The target is the cobalamin biosynthesis protein CbiX, from unclassified Actinomycetota.

Target sequence: MSSVLIVLGHGSRNPAATAQFMELVEHLRSARHEPVLPAFMELAEPGLDAAVEEAVATGATEIVVQPCFLFDGMHIRRDIPEMLSRFAAQHPAVAFRFGRPFGADPRLAGILMERAEEAACLA

Starting binder sequence: GDYYEVVEFEASKELKEKFDYYAERGKSMADYIEDYKDELFEVLDEEFGIDSDDYEIVAVVAIYEGEDKVYFFVSYRRKEQ

In silico complex, binder last:
Amino acid sequence: MSSVLIVLGHGSRNPAATAQFMELVEHLRSARHEPVLPAFMELAEPGLDAAVEEAVATGATEIVVQPCFLFDGMHIRRDIPEMLSRFAAQHPAVAFRFGRPFGADPRLAGILMERAEEAACLA
Amino acid sequence: GDYYEVVEFEASKELKEKFDYYAERGKSMADYIEDYKDELFEVLDEEFGIDSDDYEIVAVVAIYEGEDKVYFFVSYRRKEQ
Repeated sequence: MSSVLIVLGHGSRNPAATAQFMELVEHLRSARHEPVLPAFMELAEPGLDAAVEEAVATGATEIVVQPCFLFDGMHIRRDIPEMLSRFAAQHPAVAFRFGRPFGADPRLAGILMERAEEAACLA
Repeated sequence: GDYYEVVEFEASKELKEKFDYYAERGKSMADYIEDYKDELFEVLDEEFGIDSDDYEIVAVVAIYEGEDKVYFFVSYRRKEQ
């Protein structure tokens, strides 16, 4: 069994934003043995299609796509699963799974409070 | 090429558990679809009018909404004559 995690960001023309995303990917790589690949919806490389093909080329039997998005939306709940359906049709032996966005995770609330406190002290 | 249609429904506990079992063991999803074809088509026919006489299932994608709830996006197409 060979599982690949694809972490899917929206994408940005700003190279600094892409670099921050790649730092997050490196944190995930440090936390697990299975491969972690970045992917972007637009504006940066690789696209989701290229990341899926890379995962398949490594012999993946399972591909988990984890969105790096804050909340649900029809775009996320419909558009990305439909894209994955097309990839799954092209790779019928591979299991495709799609995770949920961050949502209202208490850990995210904690991060927001820390950043808000930091900004309030600098003002 | 890409002439598949897609429908979405909440997977039953059995369909979810077996999907997870196949995925976790690296079993082919084509085998999952064949092994659970009747169960999948029961939902497709009842909810969408997509029956196994005229259609075939091409792919199933699992969309996770927490630990206990999974939606399937099921790709299907008309059988060749």

The effects on binding described here were predicted from computed structures, and none was measured.

The binder mutant E8→F + F19→V was far less likely to bind, by the model, than the starting design. E8, on the binder's first strand, had formed a salt bridge with the target's R78, while F19, on its first helix, had grazed the target's A95, F96 and R97. Phenylalanine cannot replace that charge pairing, and valine has less reach than the ring it replaced. The mutant could not be placed reliably on the target, and the two effects could not be separated. The starting design remained the parent, the best design so far and the basis for further changes.

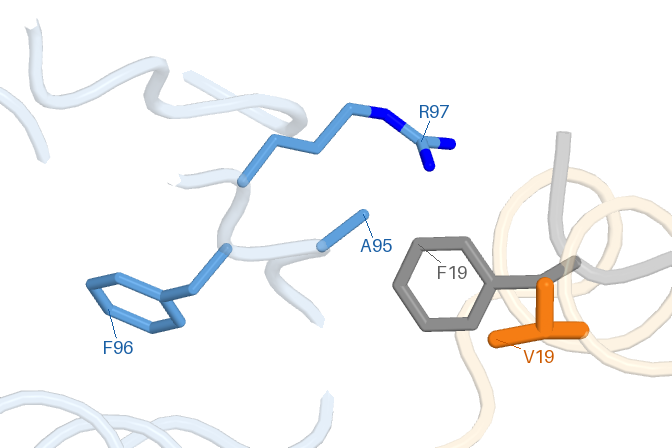
F19→V beside the target's A95, F96 and R97, with the old side chain gray, the new one orange and target residues blue. Here and below, any dashes link polar atoms that lie close in one sampled model; some don't hold up in repeat predictions, and the text doesn't count them.

A30→K, on the binder's second helix, was predicted to strengthen binding. Alanine had made a main-chain hydrogen bond with P92 in a target loop. Lysine kept it and also rested against the proline, suggesting that the hydrocarbon part of its side chain supplied useful packing. The binder's M29 added packing with the target's A93, while its A59 lost touch with the target's A89. This mutant became the parent.

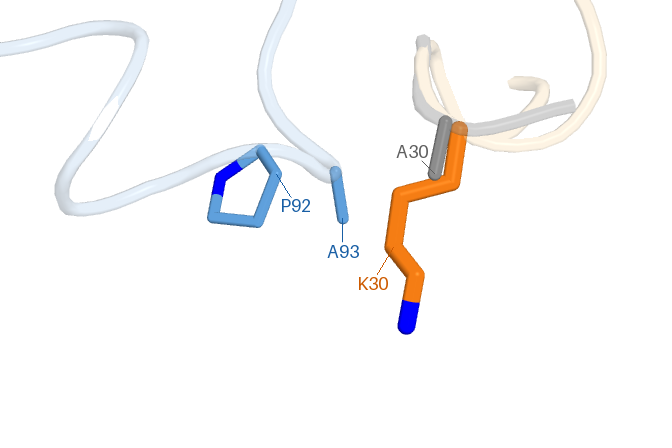
A30→K near the target's P92 and A93.

With R25→N, predicted affinity was about the same. Arginine and asparagine at this first-helix position each only brushed the target's M1. A salt bridge appeared between the binder's E24 and the target's R97, but brought no evident net benefit, and the parent was retained.

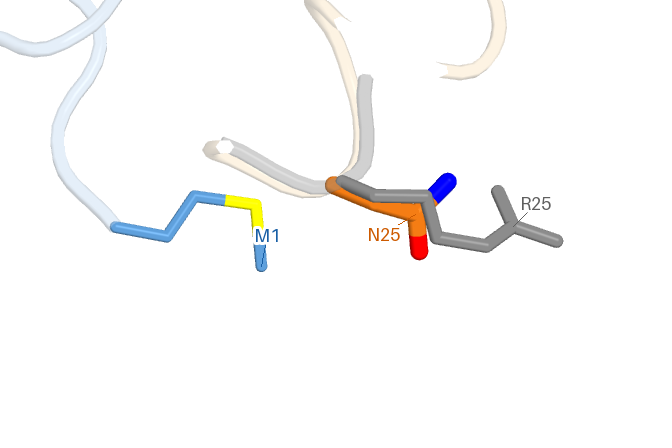
R25→N beside the target's M1.

A62→R was predicted to weaken binding and was not kept. On the binder's second strand, either residue made main-chain hydrogen bonds with the target's F96 and F98, as paired β-strands do. The arginine, however, lay against the target's R97, bringing positive charges together. The binder's Y64 also gave up its hydrogen bond and packing with R97 and leaned on the target's R100 instead. Repulsion and the disturbed tyrosine plausibly outweighed the added contact.

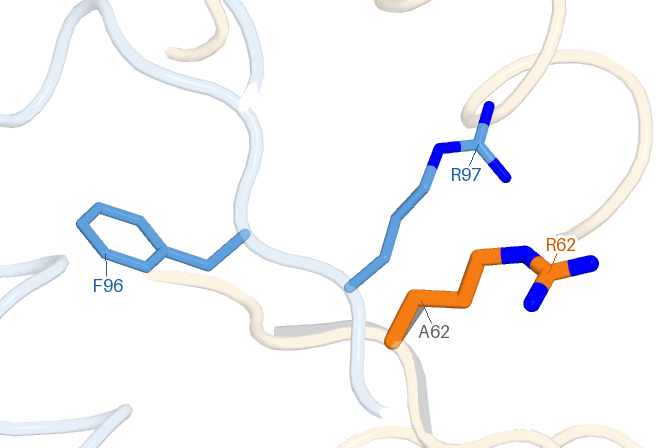
R62 in place of alanine, with the target's F96 and R97.

Predicted affinity was much lower for V58→G. The valine, also on the second strand, had rested against A89 in a target helix, and without it no dependable arrangement of the complex emerged. Glycine removes that nonpolar contact and is a poor strand former, so the change may have loosened the binder's sheet as well. The parent stood.

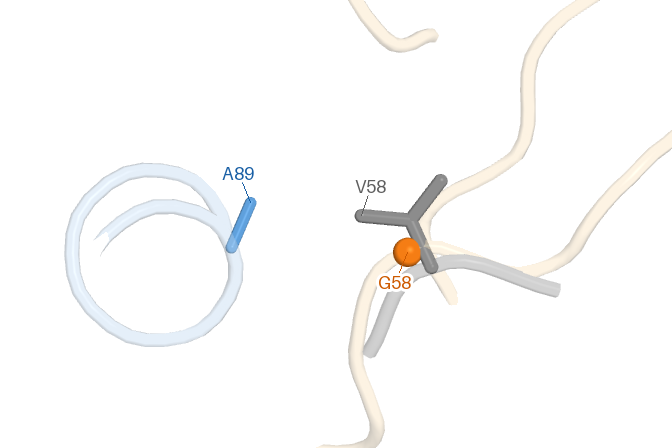
V58→G opposite the target's A89.

F73→R, on the binder's third strand, was predicted to improve binding. Phenylalanine had lain against the target's P81. Arginine preserved that contact, extended it to the target's E82, and formed hydrogen bonds to the backbone of P81 and to S85 on the same helix. A long stem ending in hydrogen-bond donors apparently suited this partly polar surface. Elsewhere, the binder's Y4 gained packing with the target's S85 and a hydrogen bond to the backbone of R86, and the binder's F19 settled against the target's R97. The change was carried forward.

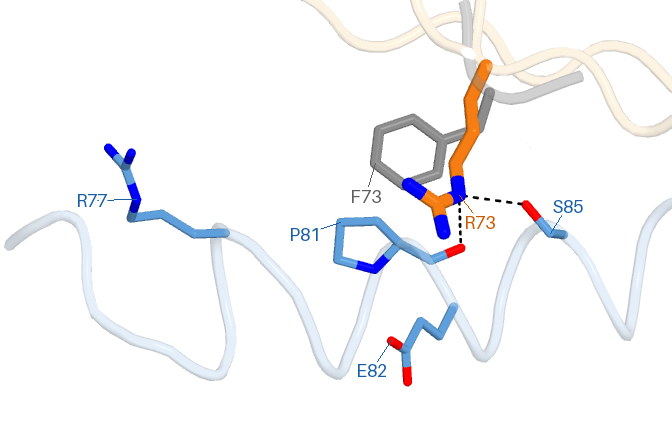
F73→R among the target's R77, P81, E82 and S85.

M29→L was predicted to impair binding severely. On the second helix, methionine had made a main-chain hydrogen bond with the target's A93 and spread across A93, V94 and A95. Leucine retained the hydrogen bond and the contacts with V94 and A95, but lost the packing with A93. An unbranched, flexible side chain may follow this surface better, although so small a difference in contacts did not fully explain the penalty. Methionine stayed.

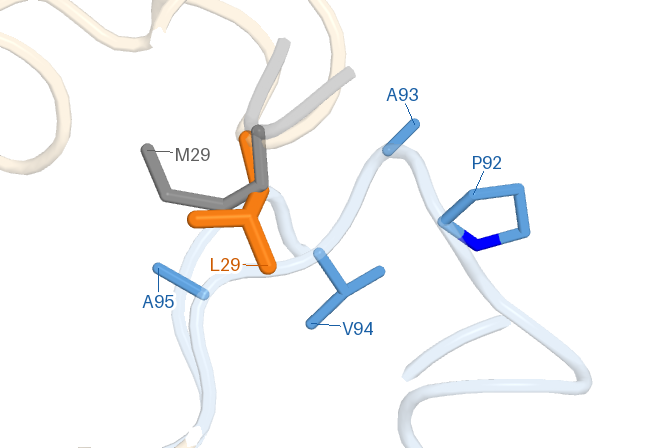
M29→L alongside the target's P92, A93, V94 and A95.

The mutant E24→L + S75→H was much less likely to bind, by the model, and was discarded. E24, on the first helix, had been at the fringe of the target's M1 and R97; leucine made firmer contact with M1. On the third strand, serine had skimmed the target's S85, and histidine skimmed both S85 and A89. The binder's Y4 lost its packing with S85 and its hydrogen bond to the backbone of the target's R86. The bulkier histidine may have disturbed Y4, but the pair did not isolate its effect.

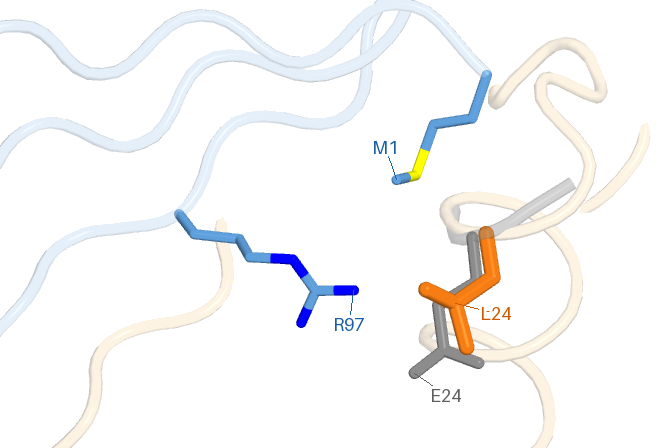
E24→L near the target's M1 and R97.

For A59→N, predicted affinity was lower. This second-strand alanine had sat against the target's A88. Asparagine maintained the contact and added a hydrogen bond to the backbone of the target's S85, so the contacts alone did not account for the decline. The cost of stripping water from an amide, or asparagine's weak preference for strands, may have exceeded the gain. The parent was unchanged.

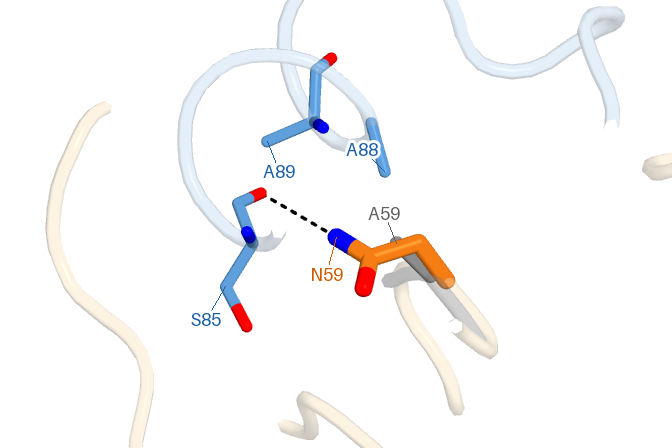
A59→N facing the target's S85, A88 and A89.

E65→D left predicted binding essentially unchanged and was not adopted. The glutamate, in a binder loop, had made only glancing contact with the target's R100. Aspartate came near the like charge of the target's D72, and the binder's Y4 lost its packing with the target's S85. Neither difference seemed to matter much.

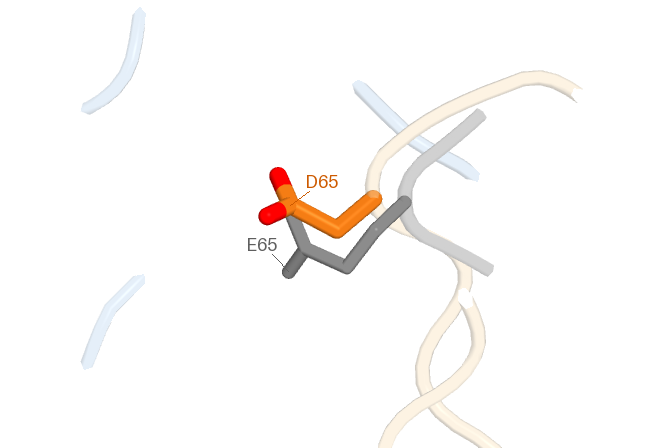
E65→D, with no target residue close enough to be drawn.

Together, V6→S + R73→V were predicted to weaken binding. Position 6, on the first strand, stayed marginal to the target's S85. Valine at 73 scarcely reached the target's P81 and S85, giving up arginine's hydrogen bonds and packing. The binder's Y4 also lost packing with S85, and its F19 with the target's A95 and R97. A new hydrogen bond from the binder's S75 to S85 evidently did not compensate. Losing arginine was a plausible cause, though serine could also have weakened the first strand. Neither change was kept.

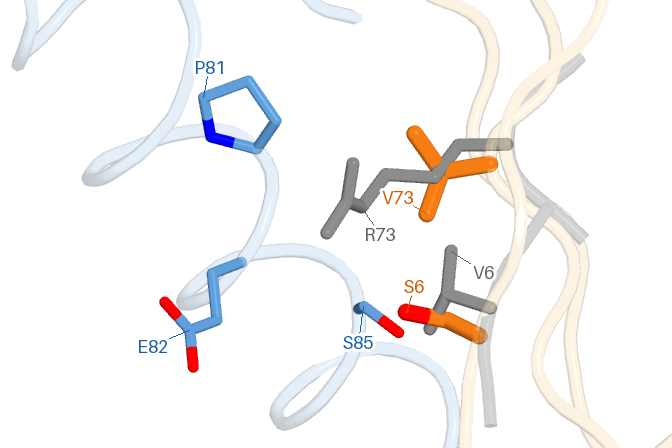
R73→V and V6→S, with the target's P81, E82 and S85.

S75→R was predicted to impair binding sharply. Where serine had hardly met the target's S85, arginine pressed against S85 and R86, and the binder's A59 regained contact with the target's A89. Yet the binder's Y4 again lost its packing with S85 and its hydrogen bond to the R86 backbone. The same losses had accompanied histidine at 75, suggesting that a large side chain here competes with Y4 for the target helix. Serine was retained.

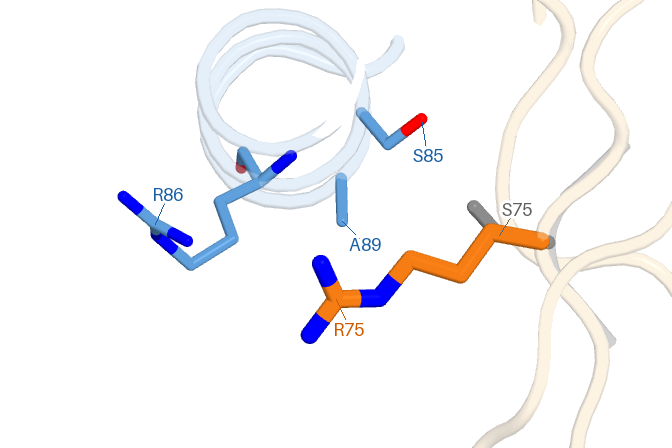
S75→R against the target's S85, R86 and A89.

D2→L made no appreciable difference to predicted affinity. Neither residue, in the loop at the binder's amino terminus, held a lasting contact with the target, consistent with a position outside the interface. The parent stayed as it was.

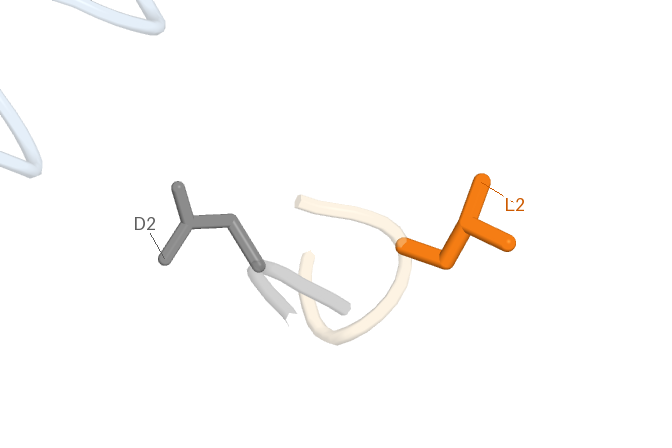
D2→L, with the old binder laid onto the new pose and no target residue near enough to be drawn.

By the model, R25→L + R73→H was less likely to bind than the parent, which was kept. Leucine at 25 lost a faint contact with the target's M1. Histidine at 73 still lay against the target's P81, but lacked arginine's hydrogen bonds and its contact with E82. Packing also lapsed between the binder's Y4 and the target's S85, and between the binder's A62 and the target's R97. Since position 25 had tolerated asparagine, the shorter reach at 73 was the likelier explanation, though unproven.

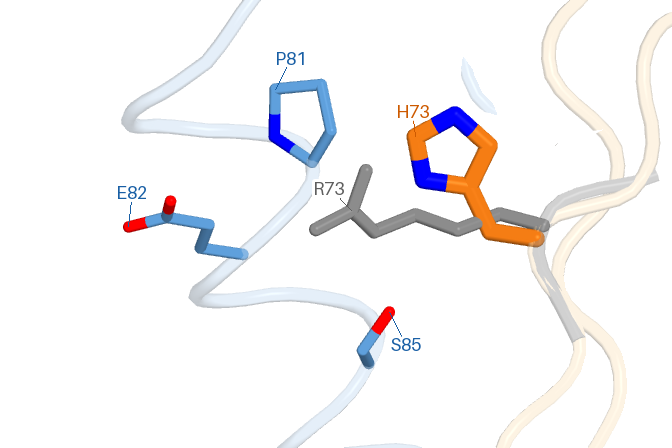
R73→H beside the target's P81, E82 and S85.

F19→H + K30→E was predicted to weaken binding greatly and was set aside. In the parent, F19 had covered the target's A95 and R97, and K30 had provided packing and a main-chain hydrogen bond at the target's P92. The mutant yielded no trustworthy complex to compare. It both made the ring at 19 more polar and reversed the charge at 30, and either could have been responsible.

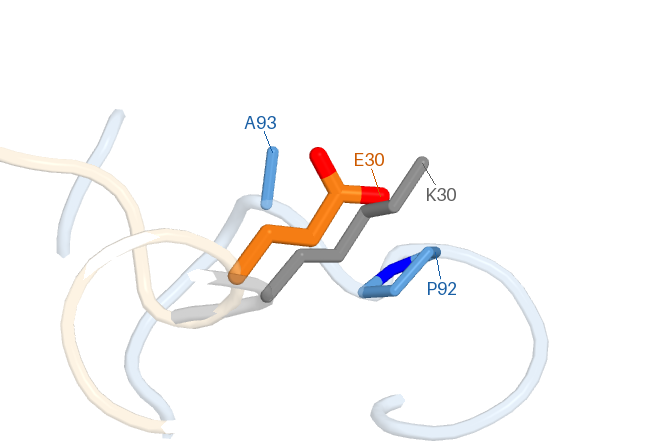
K30→E near the target's P92 and A93.

Predicted affinity held roughly steady with E24→I, and the parent remained. Like glutamate, isoleucine only grazed the target's M1 and R97. This tolerance of a nonpolar residue at 24 supported the inference that histidine at 75 had been the main liability in E24→L + S75→H.

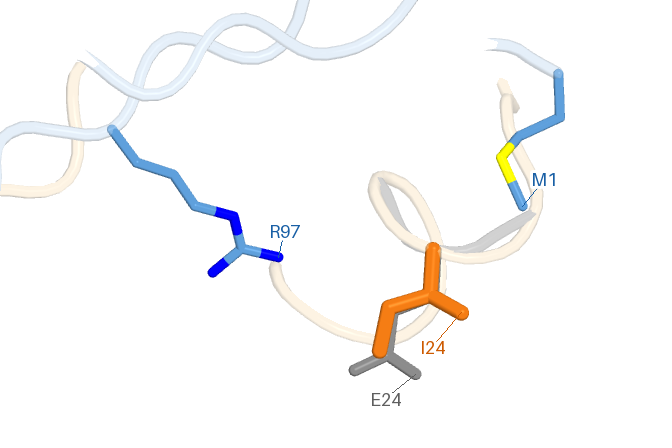
E24→I beside the target's M1 and R97.

The mutant G26→A + R73→M had far lower predicted affinity and was not taken forward. In a binder loop, glycine had lightly touched the target's M1 and T61, whereas alanine sat against T61. Methionine at 73 contacted the target's P81 and S85 but could not supply arginine's hydrogen bonds. The binder's Y4 lost its S85 packing and its hydrogen bond to the target's R86, and the binder's A62 lost packing with the target's R97. Replacing glycine may also have strained the loop, so the cause remained uncertain.

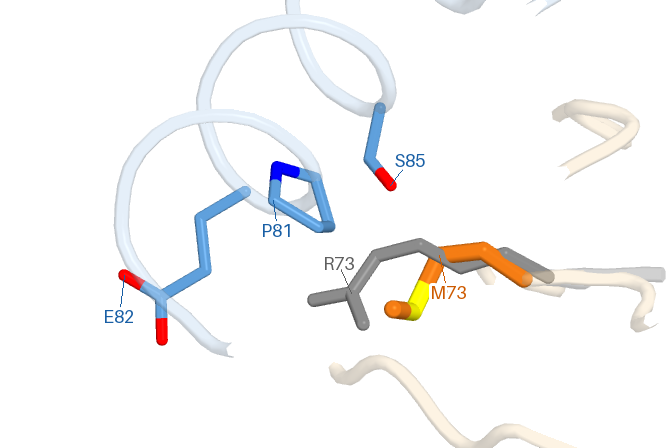
R73→M with the target's P81, E82 and S85.

I63→V was predicted to leave binding much as it was. Both β-branched residues suit the binder's second strand, and both rested against the target's F98. Packing between the binder's Y4 and the target's S85, and between the binder's A62 and the target's R97, disappeared without evident cost. Isoleucine was kept.

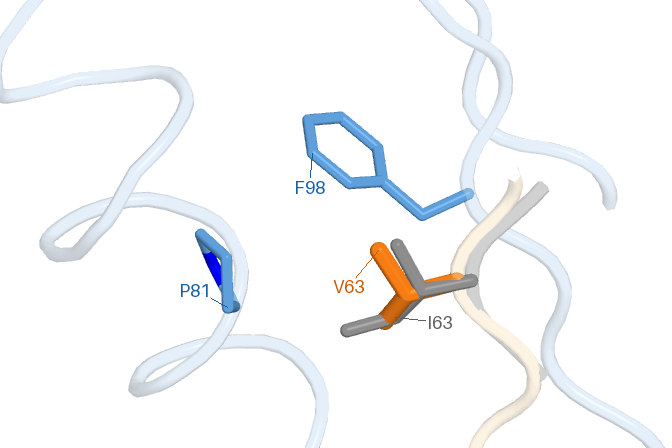
I63→V near the target's P81 and F98.

E24→D + K27→Y was predicted to strengthen binding. Where glutamate had been peripheral, aspartate formed a salt bridge with the target's R97, despite approaching the like charge of the target's E62. At loop position 27, tyrosine, like lysine, only brushed the target's A93. The binder's Y4, F19 and A62 lost packing with the target's S85, A95 and R97, respectively. The salt bridge may have helped, but a similar one had brought no net gain in the R25→N mutant, and tyrosine's contribution was not isolated. Both changes were carried forward.

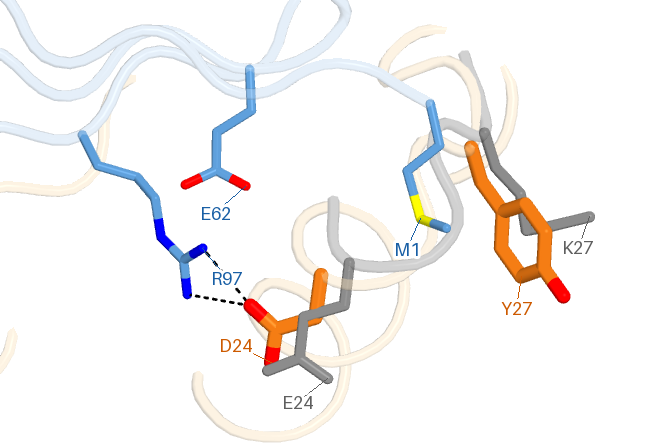
E24→D and K27→Y, with the target's M1, E62 and R97.

That mutant was the best design overall, carrying E24→D + K27→Y + A30→K + F73→R. It was predicted to bind far more strongly than the starting design, and its interface was modelled with confidence.

Final binder sequence: GDYYEVVEFEASKELKEKFDYYADRGYSMKDYIEDYKDELFEVLDEEFGIDSDDYEIVAVVAIYEGEDKVYFRVSYRRKEQ

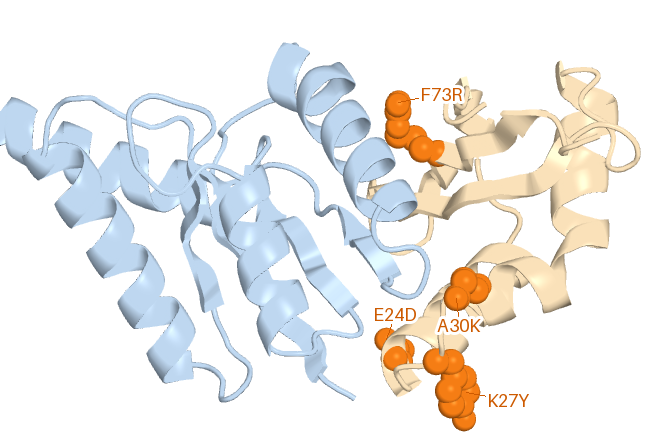
The whole final complex, with the target pale blue, the binder pale orange and side chains that differ from the start as orange spheres.

For this target, the predictions favored a binder strand paired with the target's F96 and F98 through the main chain of positions 62 and 64. Nonpolar residues flanked that pairing: the binder's V61 met the target's L84 and F96, and either isoleucine or valine served at 63 against F98. The target's R97 was surrounded by the binder's aromatic F19 and Y64 and acidic D20 and D24, with a small residue preferred over arginine at 62.

Along the target helix from P81 to A89, the predictions favored arginine at binder position 73, combining reach with hydrogen bonding, together with nonpolar V58 and A59. A small serine at 75 appeared to leave room for the binder's Y4 to hydrogen-bond to the helix backbone. At the target's P92 to A95, they favored flexible methionine at 29 and lysine at 30, both anchored by main-chain hydrogen bonds.

The predictions disfavored leucine at 29, glycine at 58, asparagine at 59, arginine at 62 and bulk at 75. Every mutant that replaced F19 or R73 also fared worse, although each carried a second change. Added contacts and hydrogen bonds did not by themselves raise predicted affinity, particularly when they came at the expense of a neighbor's hold on the target.